User: One glutamate on a helix of the target, UPF0102 protein CZ674_05215 from Actinomycetota, is surrounded by side chains from a designed nanobody.

Target sequence: MKDRAQTGRIGEDLAAEHLERQGYQIIDRNWRCSLGELDIVAFAGGLTVAVEVKTRRSARFGPPLEAITEEKLARLRLLAVEWMRAHDRRGRIRLDAIGIELKPEGRARIQHVEAMS

Starting nanobody: EVQLVESGGGLVQAGESLRLSCAASGSTFGISLMGWYRQPPGKQREGVAAITAEGWAAYAESVKGRFAISKANAKNTVYLQMNSLRPEDTAVYYCKVRKEGRPYWGQGTQVTVSS

Modelled complex:
């Protein structure tokens, strides 16, 4: 049985692998606090990056992945600040998004948007 | 606890093909992803391709259309079919698995592509 939890786990694993292939160091996953959850936190070149992962099983010609709303972006920014405080970290933080489309032919299409804020 | 055995490397001429394989054995429970990295001479290790346990594959841009990753479900074995090889594909190729969130690495197999 396929479900949203399995699809989400597949997407997060592919996103983490993509980040590692690009030279990022994964430092946290699925971090939760009272404000919500961060999917992935990574480090690259002196920069802490909070990464939101969106995953969809898609038809060959299905609709595009949804853009992150302004409301969600504002929440992600607050979560990223709280993560830094909780881990006694200082420095710059960047918000990224990774979209994962799981295609019928078994190929994962990965779209990484850096600095979406 | 998990053991990875790579094979299929060697010396070939540009334009030829090779197929690498990597078999995972021992404690293989919880493997969610298998893949390939490579380390060219004098350069940092870089990712090549990965496939999830469910069969979803992703590739580095430099190898798309030339390389194909696949797996044999019953054998915990991943393959990398490398076509249209170029001298810049010369590297030590490492098998990687992700098991229960942690990466595990093979010892590597040399691929040399001469012009």
């Amino acid at each position: 049985m396929k479900d949203r939890a399995q699809t989400g786990r597949i997407g997060e694993d592919l996103a983490a692998e993509h980040l590692e292939r690009q030279g990022y160091q994964i430092i946290d996953r699925n971090w939760r606090c009272s404000l919500g959850e961060l999917d992935i936190v990574a480090f690259a070149g002196g920069l802490t990056v909070a990464v939101e992962v969106k995953t969809r099983r898609s038809a060959r010609f299905g609709p595009p992945l949804e853009a992150i709303t302004e409301e969600k972006l504002a929440r992600l920014r607050l979560l990223a600040v709280e993560w830094m405080r909780a881990h006694d970290r200082r420095g710059r933080i960047r918000l990224d998004a990774i979209g994962i489309e799981l295609k019928p032919e078994g190929r994962a299409r990965i779209q990484h948007v850096e600095a979406m804020s | 606890e998990v053991q990875l055995v790579e094979s299929g490397g060697g010396l070939v001429q540009a334009g030829e093909s090779l197929r690498l394989s990597c078999a995972a054995s021992g404690s293989t429970f919880g493997i969610s992803l298998m893949g390939w990295y490579r380390q060219p001479p004098g350069k940092q290790r870089e990712g090549v391709a990965a496939i999830t346990a469910e069969g979803w594959a992703a590739y580095a841009e430099s190898v798309k259309g030339r390389f194909a990753i696949s797996k044999a479900n019953a054998k915990n074995t991943v393959y990398l079919q490398m076509n249209s090889l170029r001298p810049e594909d010369t590297a030590v190729y490492y098998c990687k698995v992700r098991k229960e969130g942690r990466p595990y690495w093979g010892q590597g197999t040399q691929v040399t592509v001469s012009s």

Numbering runs sequentially along each chain, with no antibody scheme. How do the two meet?

Reply: That glutamate is target Glu17. Binder Leu33 and Ala50 pack against it, framework Tyr37 hydrogen-bonds to it, and Lys96 and Arg98 form salt bridges with both it and target Glu20. Binder Trp56 lies against target Ile10, Leu102, Lys103 and Gly106, while the backbone of binder Ala57 pairs with that of target Gly106 and Ala108. All structures and binding effects here are computed, with nothing measured. Each trial alters the reference, meaning the best design so far.

User: What does Ala50→Arg do in CDR2?

Reply: Predicted affinity is much lower, and the reference stays. Ala50 sits against target Glu17, whereas the variant has no reliable pose. Arginine complements glutamate in charge, but probably lacks room here.

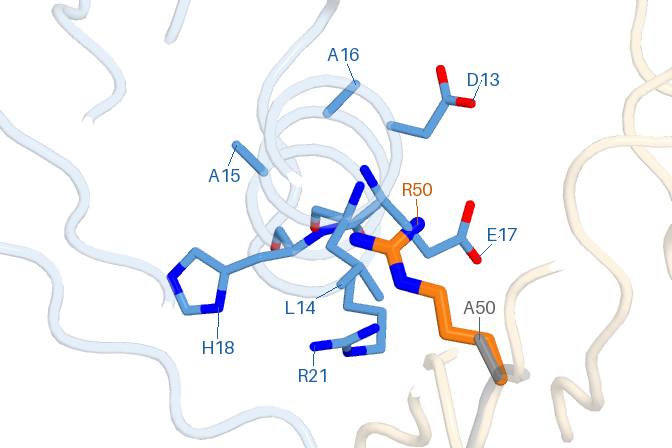
Ala50→Arg overlaid on the reference pose near target Leu14, Glu17 and Arg21, with the old side chain gray, the new one orange and target residues blue. Here and below, any dashes link polar atoms that lie close in one sampled model; only those that persist from model to model count as bonds in the text.

User: And Ser32→Arg, in CDR1?

Reply: This is expected to be a stronger binder and becomes the reference. Serine only grazes target Asp13, while arginine forms a salt bridge with it and packs against target Arg9. That seems to outweigh the nearby positive charges of target Arg9 and Arg29, and the loss of binder Arg98's bridge to Glu17.

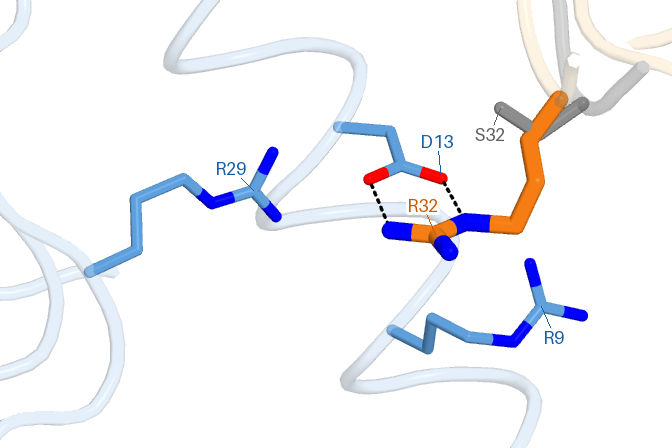
Ser32→Arg with target Arg9, Asp13 and Arg29.

User: What about Trp56→Ile in CDR2?

Reply: The replacement is predicted to be very damaging and is dropped. Isoleucine keeps target Ile10 and Gly106 and adds Ala108, but loses Leu102 and Lys103. Though hydrophobic, it is probably too compact to span the patch as a flat ring does.

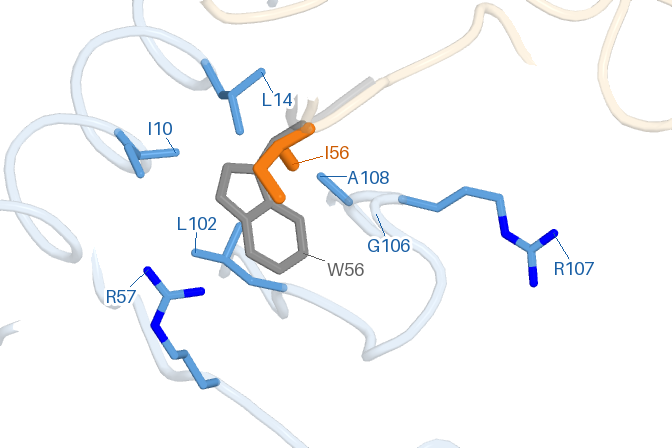
Trp56→Ile with target Ile10, Leu102, Gly106 and Ala108.

User: How does Trp56→Phe/Pro103→Arg fare?

Reply: Predicted affinity is higher, so both replacements enter the reference. Phenylalanine retains target Ile10, Leu102 and Gly106, giving up Lys103. In CDR3, binder Arg103 brushes target Glu20, where proline has no lasting contact. The smaller ring may fit well, or the added charge may suit the acidic helix, but the trial cannot separate them.

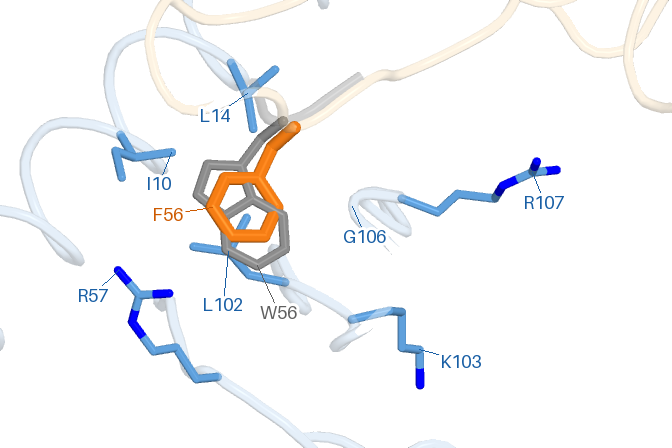
Trp56→Phe with target Ile10, Leu102, Lys103 and Gly106.

User: What follows from Phe56→Gln?

Reply: A far weaker binder is expected, so phenylalanine stays. Its packing against target Ile10, Leu102 and Gly106 gives way to an uncertain pose. A flexible, polar amide is presumably a poor cover for this nonpolar patch.

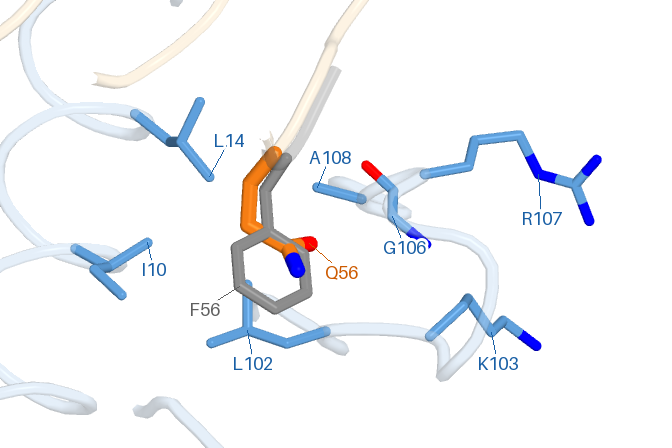
Phe56→Gln with target Ile10, Leu102 and Gly106.

User: And Ala58→Thr/Lys96→Asn, in CDR2 and CDR3?

Reply: The pair is predicted to be tolerated, without displacing the reference. Alanine hardly reaches the target, whereas threonine hydrogen-bonds to target Arg21 and packs against Ile110. Asparagine forfeits lysine's bridges to target Glu17 and Glu20, but binder Arg103 picks up Glu17. Gains and losses may cancel, so this does not show that Lys96 is dispensable.

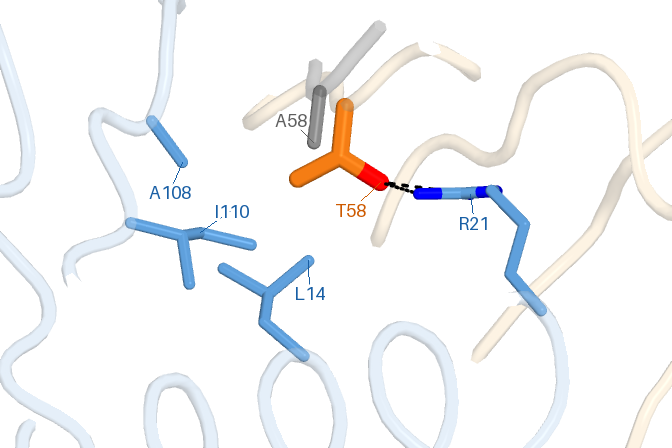
Ala58→Thr with target Leu14, Arg21, Ala108 and Ile110.

User: What does Ala53→Ser do in CDR2?

Reply: Predicted affinity is about the same, and the reference stands. Neither residue keeps contact with the target, so the added hydroxyl has no evident partner there.

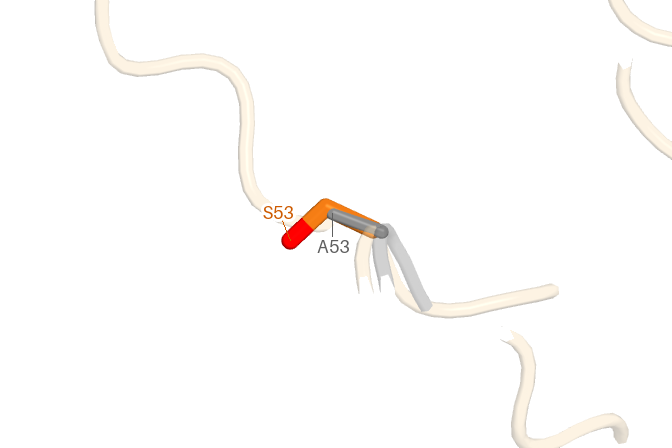
Ala53→Ser, with no target residue near enough to draw.

User: How about Ala50→Leu?

Reply: It is predicted to be highly damaging, and alanine is kept. Leucine still packs against target Glu17, and binder Arg98 even regains its bridge to that residue while nearing the like-charged target Arg29. These contacts do not clearly explain so large a drop. Together with the arginine result, it suggests that position 50 has little room.

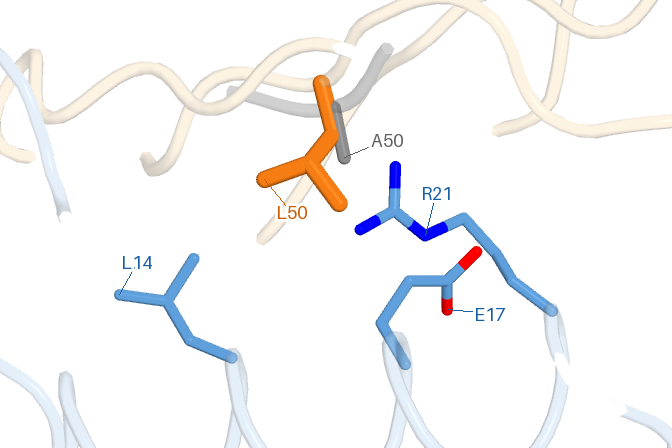
Ala50→Leu with target Leu14, Glu17 and Arg21.

User: And Ala58→Met?

Reply: Predicted affinity is higher, making this the new reference. Where alanine only skims the surface, methionine packs against target Leu14, Glu17, His18 and Ile110. Binder Tyr59 also regains its starting contact with target Arg107. The long, flexible side chain probably fills spare space between the target's helix and strand.

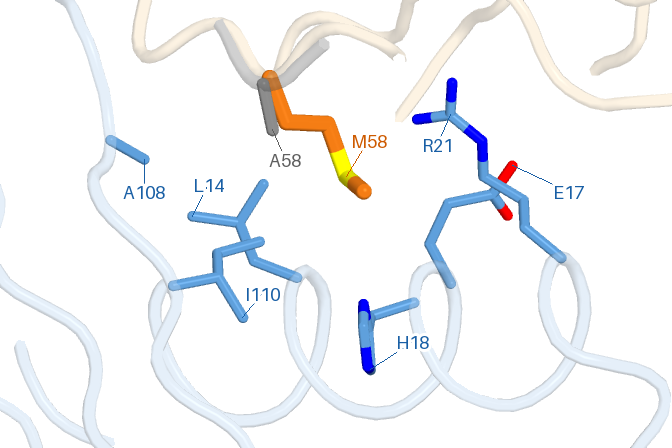
Ala58→Met with target Leu14, Glu17, His18 and Ile110.

User: What happens with Arg32→Asp/Met58→Ser?

Reply: This variant is expected to be a much weaker binder and is set aside. Aspartate puts a negative charge beside target Asp13, in place of a salt bridge. Serine trades methionine's packing for a hydrogen bond to target Arg21. New bridges from binder Glu54 to target Arg9 and binder Arg103 to target Glu20 do not rescue it. Either replacement, or both, could be responsible.

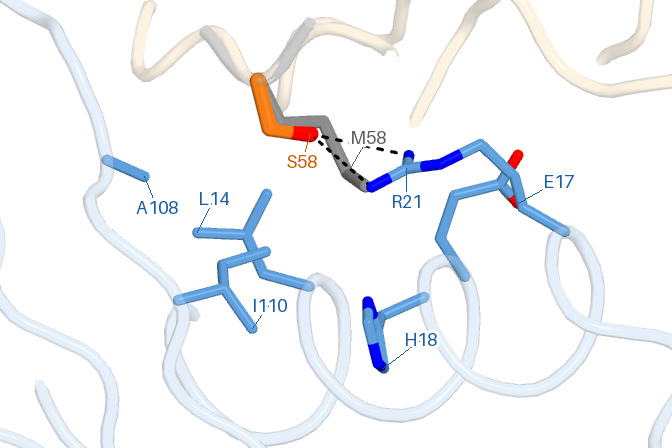
Met58→Ser with target Leu14, Glu17, His18, Arg21 and Ile110.

User: And Phe56→Glu/Arg103→Gln?

Reply: Predicted affinity is far lower, and neither replacement is kept. In the reference, the ring covers target Ile10, Arg57, Leu102 and Gly106, and binder Arg103 just reaches target Glu20. The variant has no dependable pose. A charge on the largely nonpolar patch is the likelier cause, given Phe56→Gln, though this trial does not isolate it.

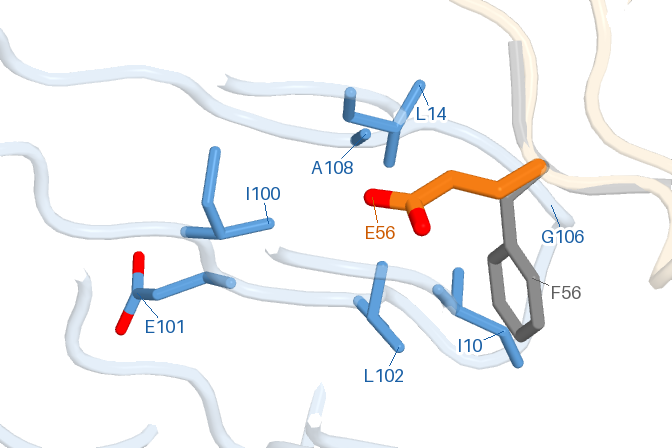
Phe56→Glu overlaid on the reference pose near target Ile10, Leu102 and Gly106.

User: What does Phe29→Ser do in CDR1?

Reply: It is predicted to be tolerated, with no gain over the reference, which stays. Neither side chain holds a target contact. Binder Tyr59 slips off target Arg107, at no apparent cost.

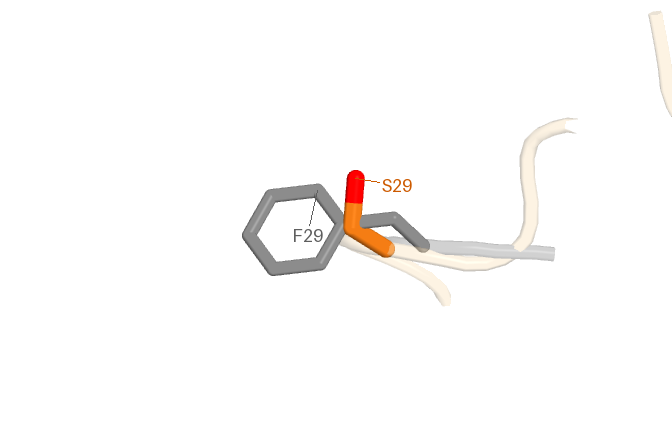
Phe29→Ser, with no target residue within drawing range.

User: What about Ala53→Ser, now that Met58 is present?

Reply: Again predicted affinity hardly changes, and alanine remains. Position 53 still makes no persistent contact. Neighboring Glu54 gains a salt bridge to target Arg9, without a discernible benefit.

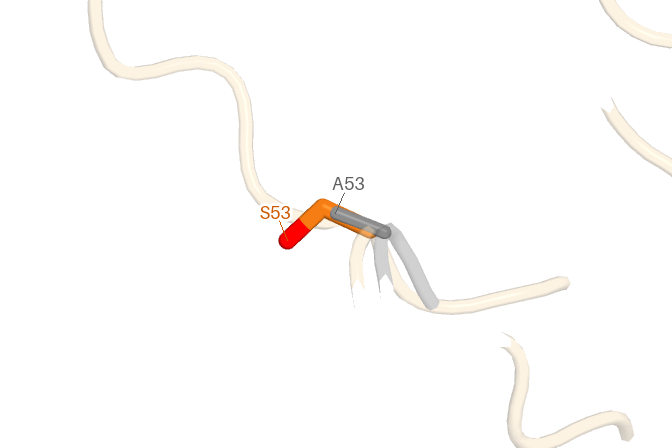
Ala53→Ser in the Met58 design, with no target residue close enough to show.

User: And Leu33→Gln in CDR1?

Reply: A much weaker binder is expected, so leucine is retained. It packs against target Asp13 and Glu17, while the glutamine variant finds no convincing pose. Acidic residues have nonpolar carbons too, and leucine probably fits against them in a way the amide cannot.

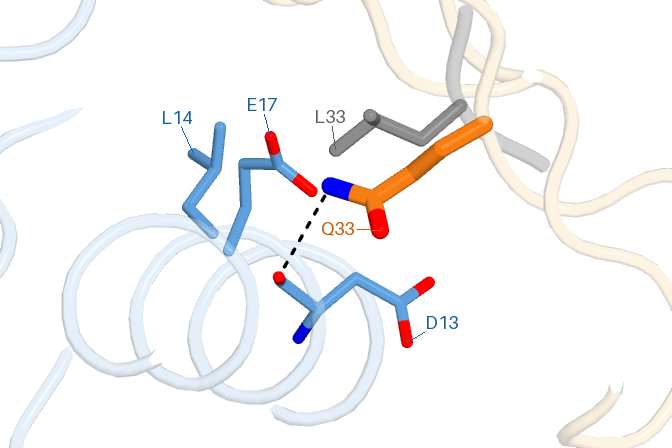
Leu33→Gln with target Asp13, Leu14 and Glu17.

User: How does Tyr59→Ser fare in CDR2?

Reply: The replacement is predicted to be tolerated but is not adopted. Tyrosine rests against target Arg107, whereas serine merely brushes target Arg21. The Arg107 contact therefore seems to contribute little.

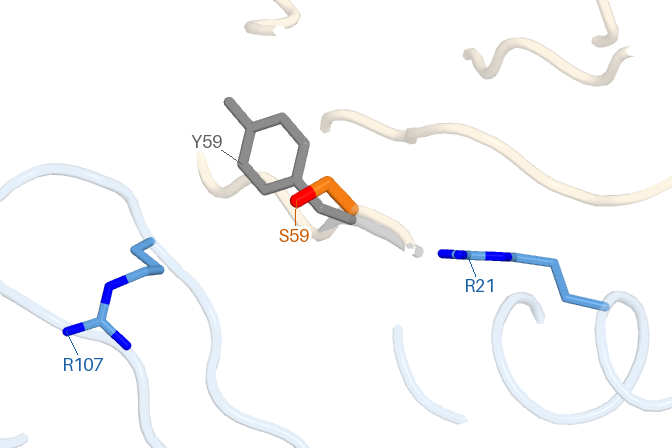
Tyr59→Ser with target Arg21 and Arg107.

User: And Arg103→Gln alone?

Reply: Predicted affinity is essentially unchanged, as is the reference. Glutamine hydrogen-bonds to target Glu20, which arginine only grazes, and binder Arg98 recovers its bridge to Glu17. Position 103 apparently needs no positive charge, which points to Phe56→Glu as the damaging part of the earlier pair.

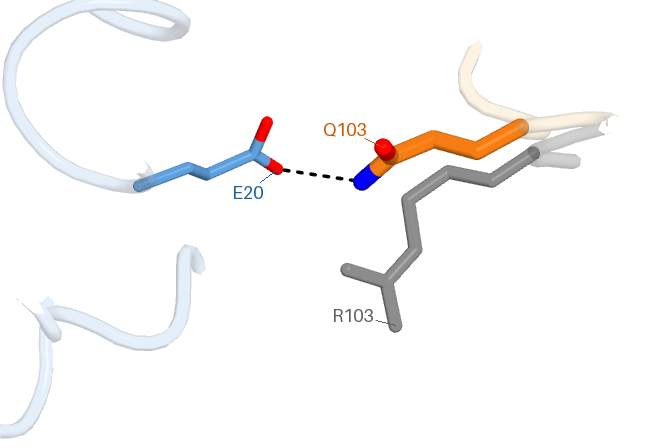
Arg103→Gln with target Glu20.

User: Which design comes out best overall?

Reply: It carries Ser32→Arg/Trp56→Phe/Ala58→Met/Pro103→Arg. Its predicted affinity is much higher than the starting nanobody's, and its interface is modelled with confidence.

Final sequence: EVQLVESGGGLVQAGESLRLSCAASGSTFGIRLMGWYRQPPGKQREGVAAITAEGFAMYAESVKGRFAISKANAKNTVYLQMNSLRPEDTAVYYCKVRKEGRRYWGQGTQVTVSS

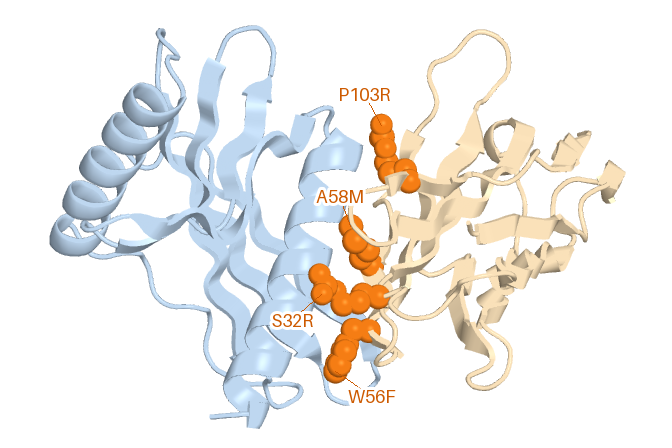
The final complex, with the target pale blue, the binder pale orange and side chains that differ from the start as orange spheres.

User: What does this target want from a binder?

Reply: The predictions favor an aromatic ring at binder position 56, over target Ile10, Leu102 and Gly106, and a long nonpolar side chain at 58, reaching target Leu14, His18 and Ile110. Along the acidic helix, they favor arginine at 32 to pair with target Asp13, with leucine at 33 and a small residue at 50 against target Glu17.

The best design also keeps binder Tyr37's hydrogen bond, Ala57's backbone pairing and the salt bridges of Lys96 and Arg98, though none is tested alone. Binder positions 29, 53, 59 and 103 accept the small or polar replacements tried singly on the reference.

The predictions argue against bulk at 50, glutamine at 33, and polar or compact aliphatic residues at 56. Aspartate at 32 and serine at 58 are also disfavored, at least together.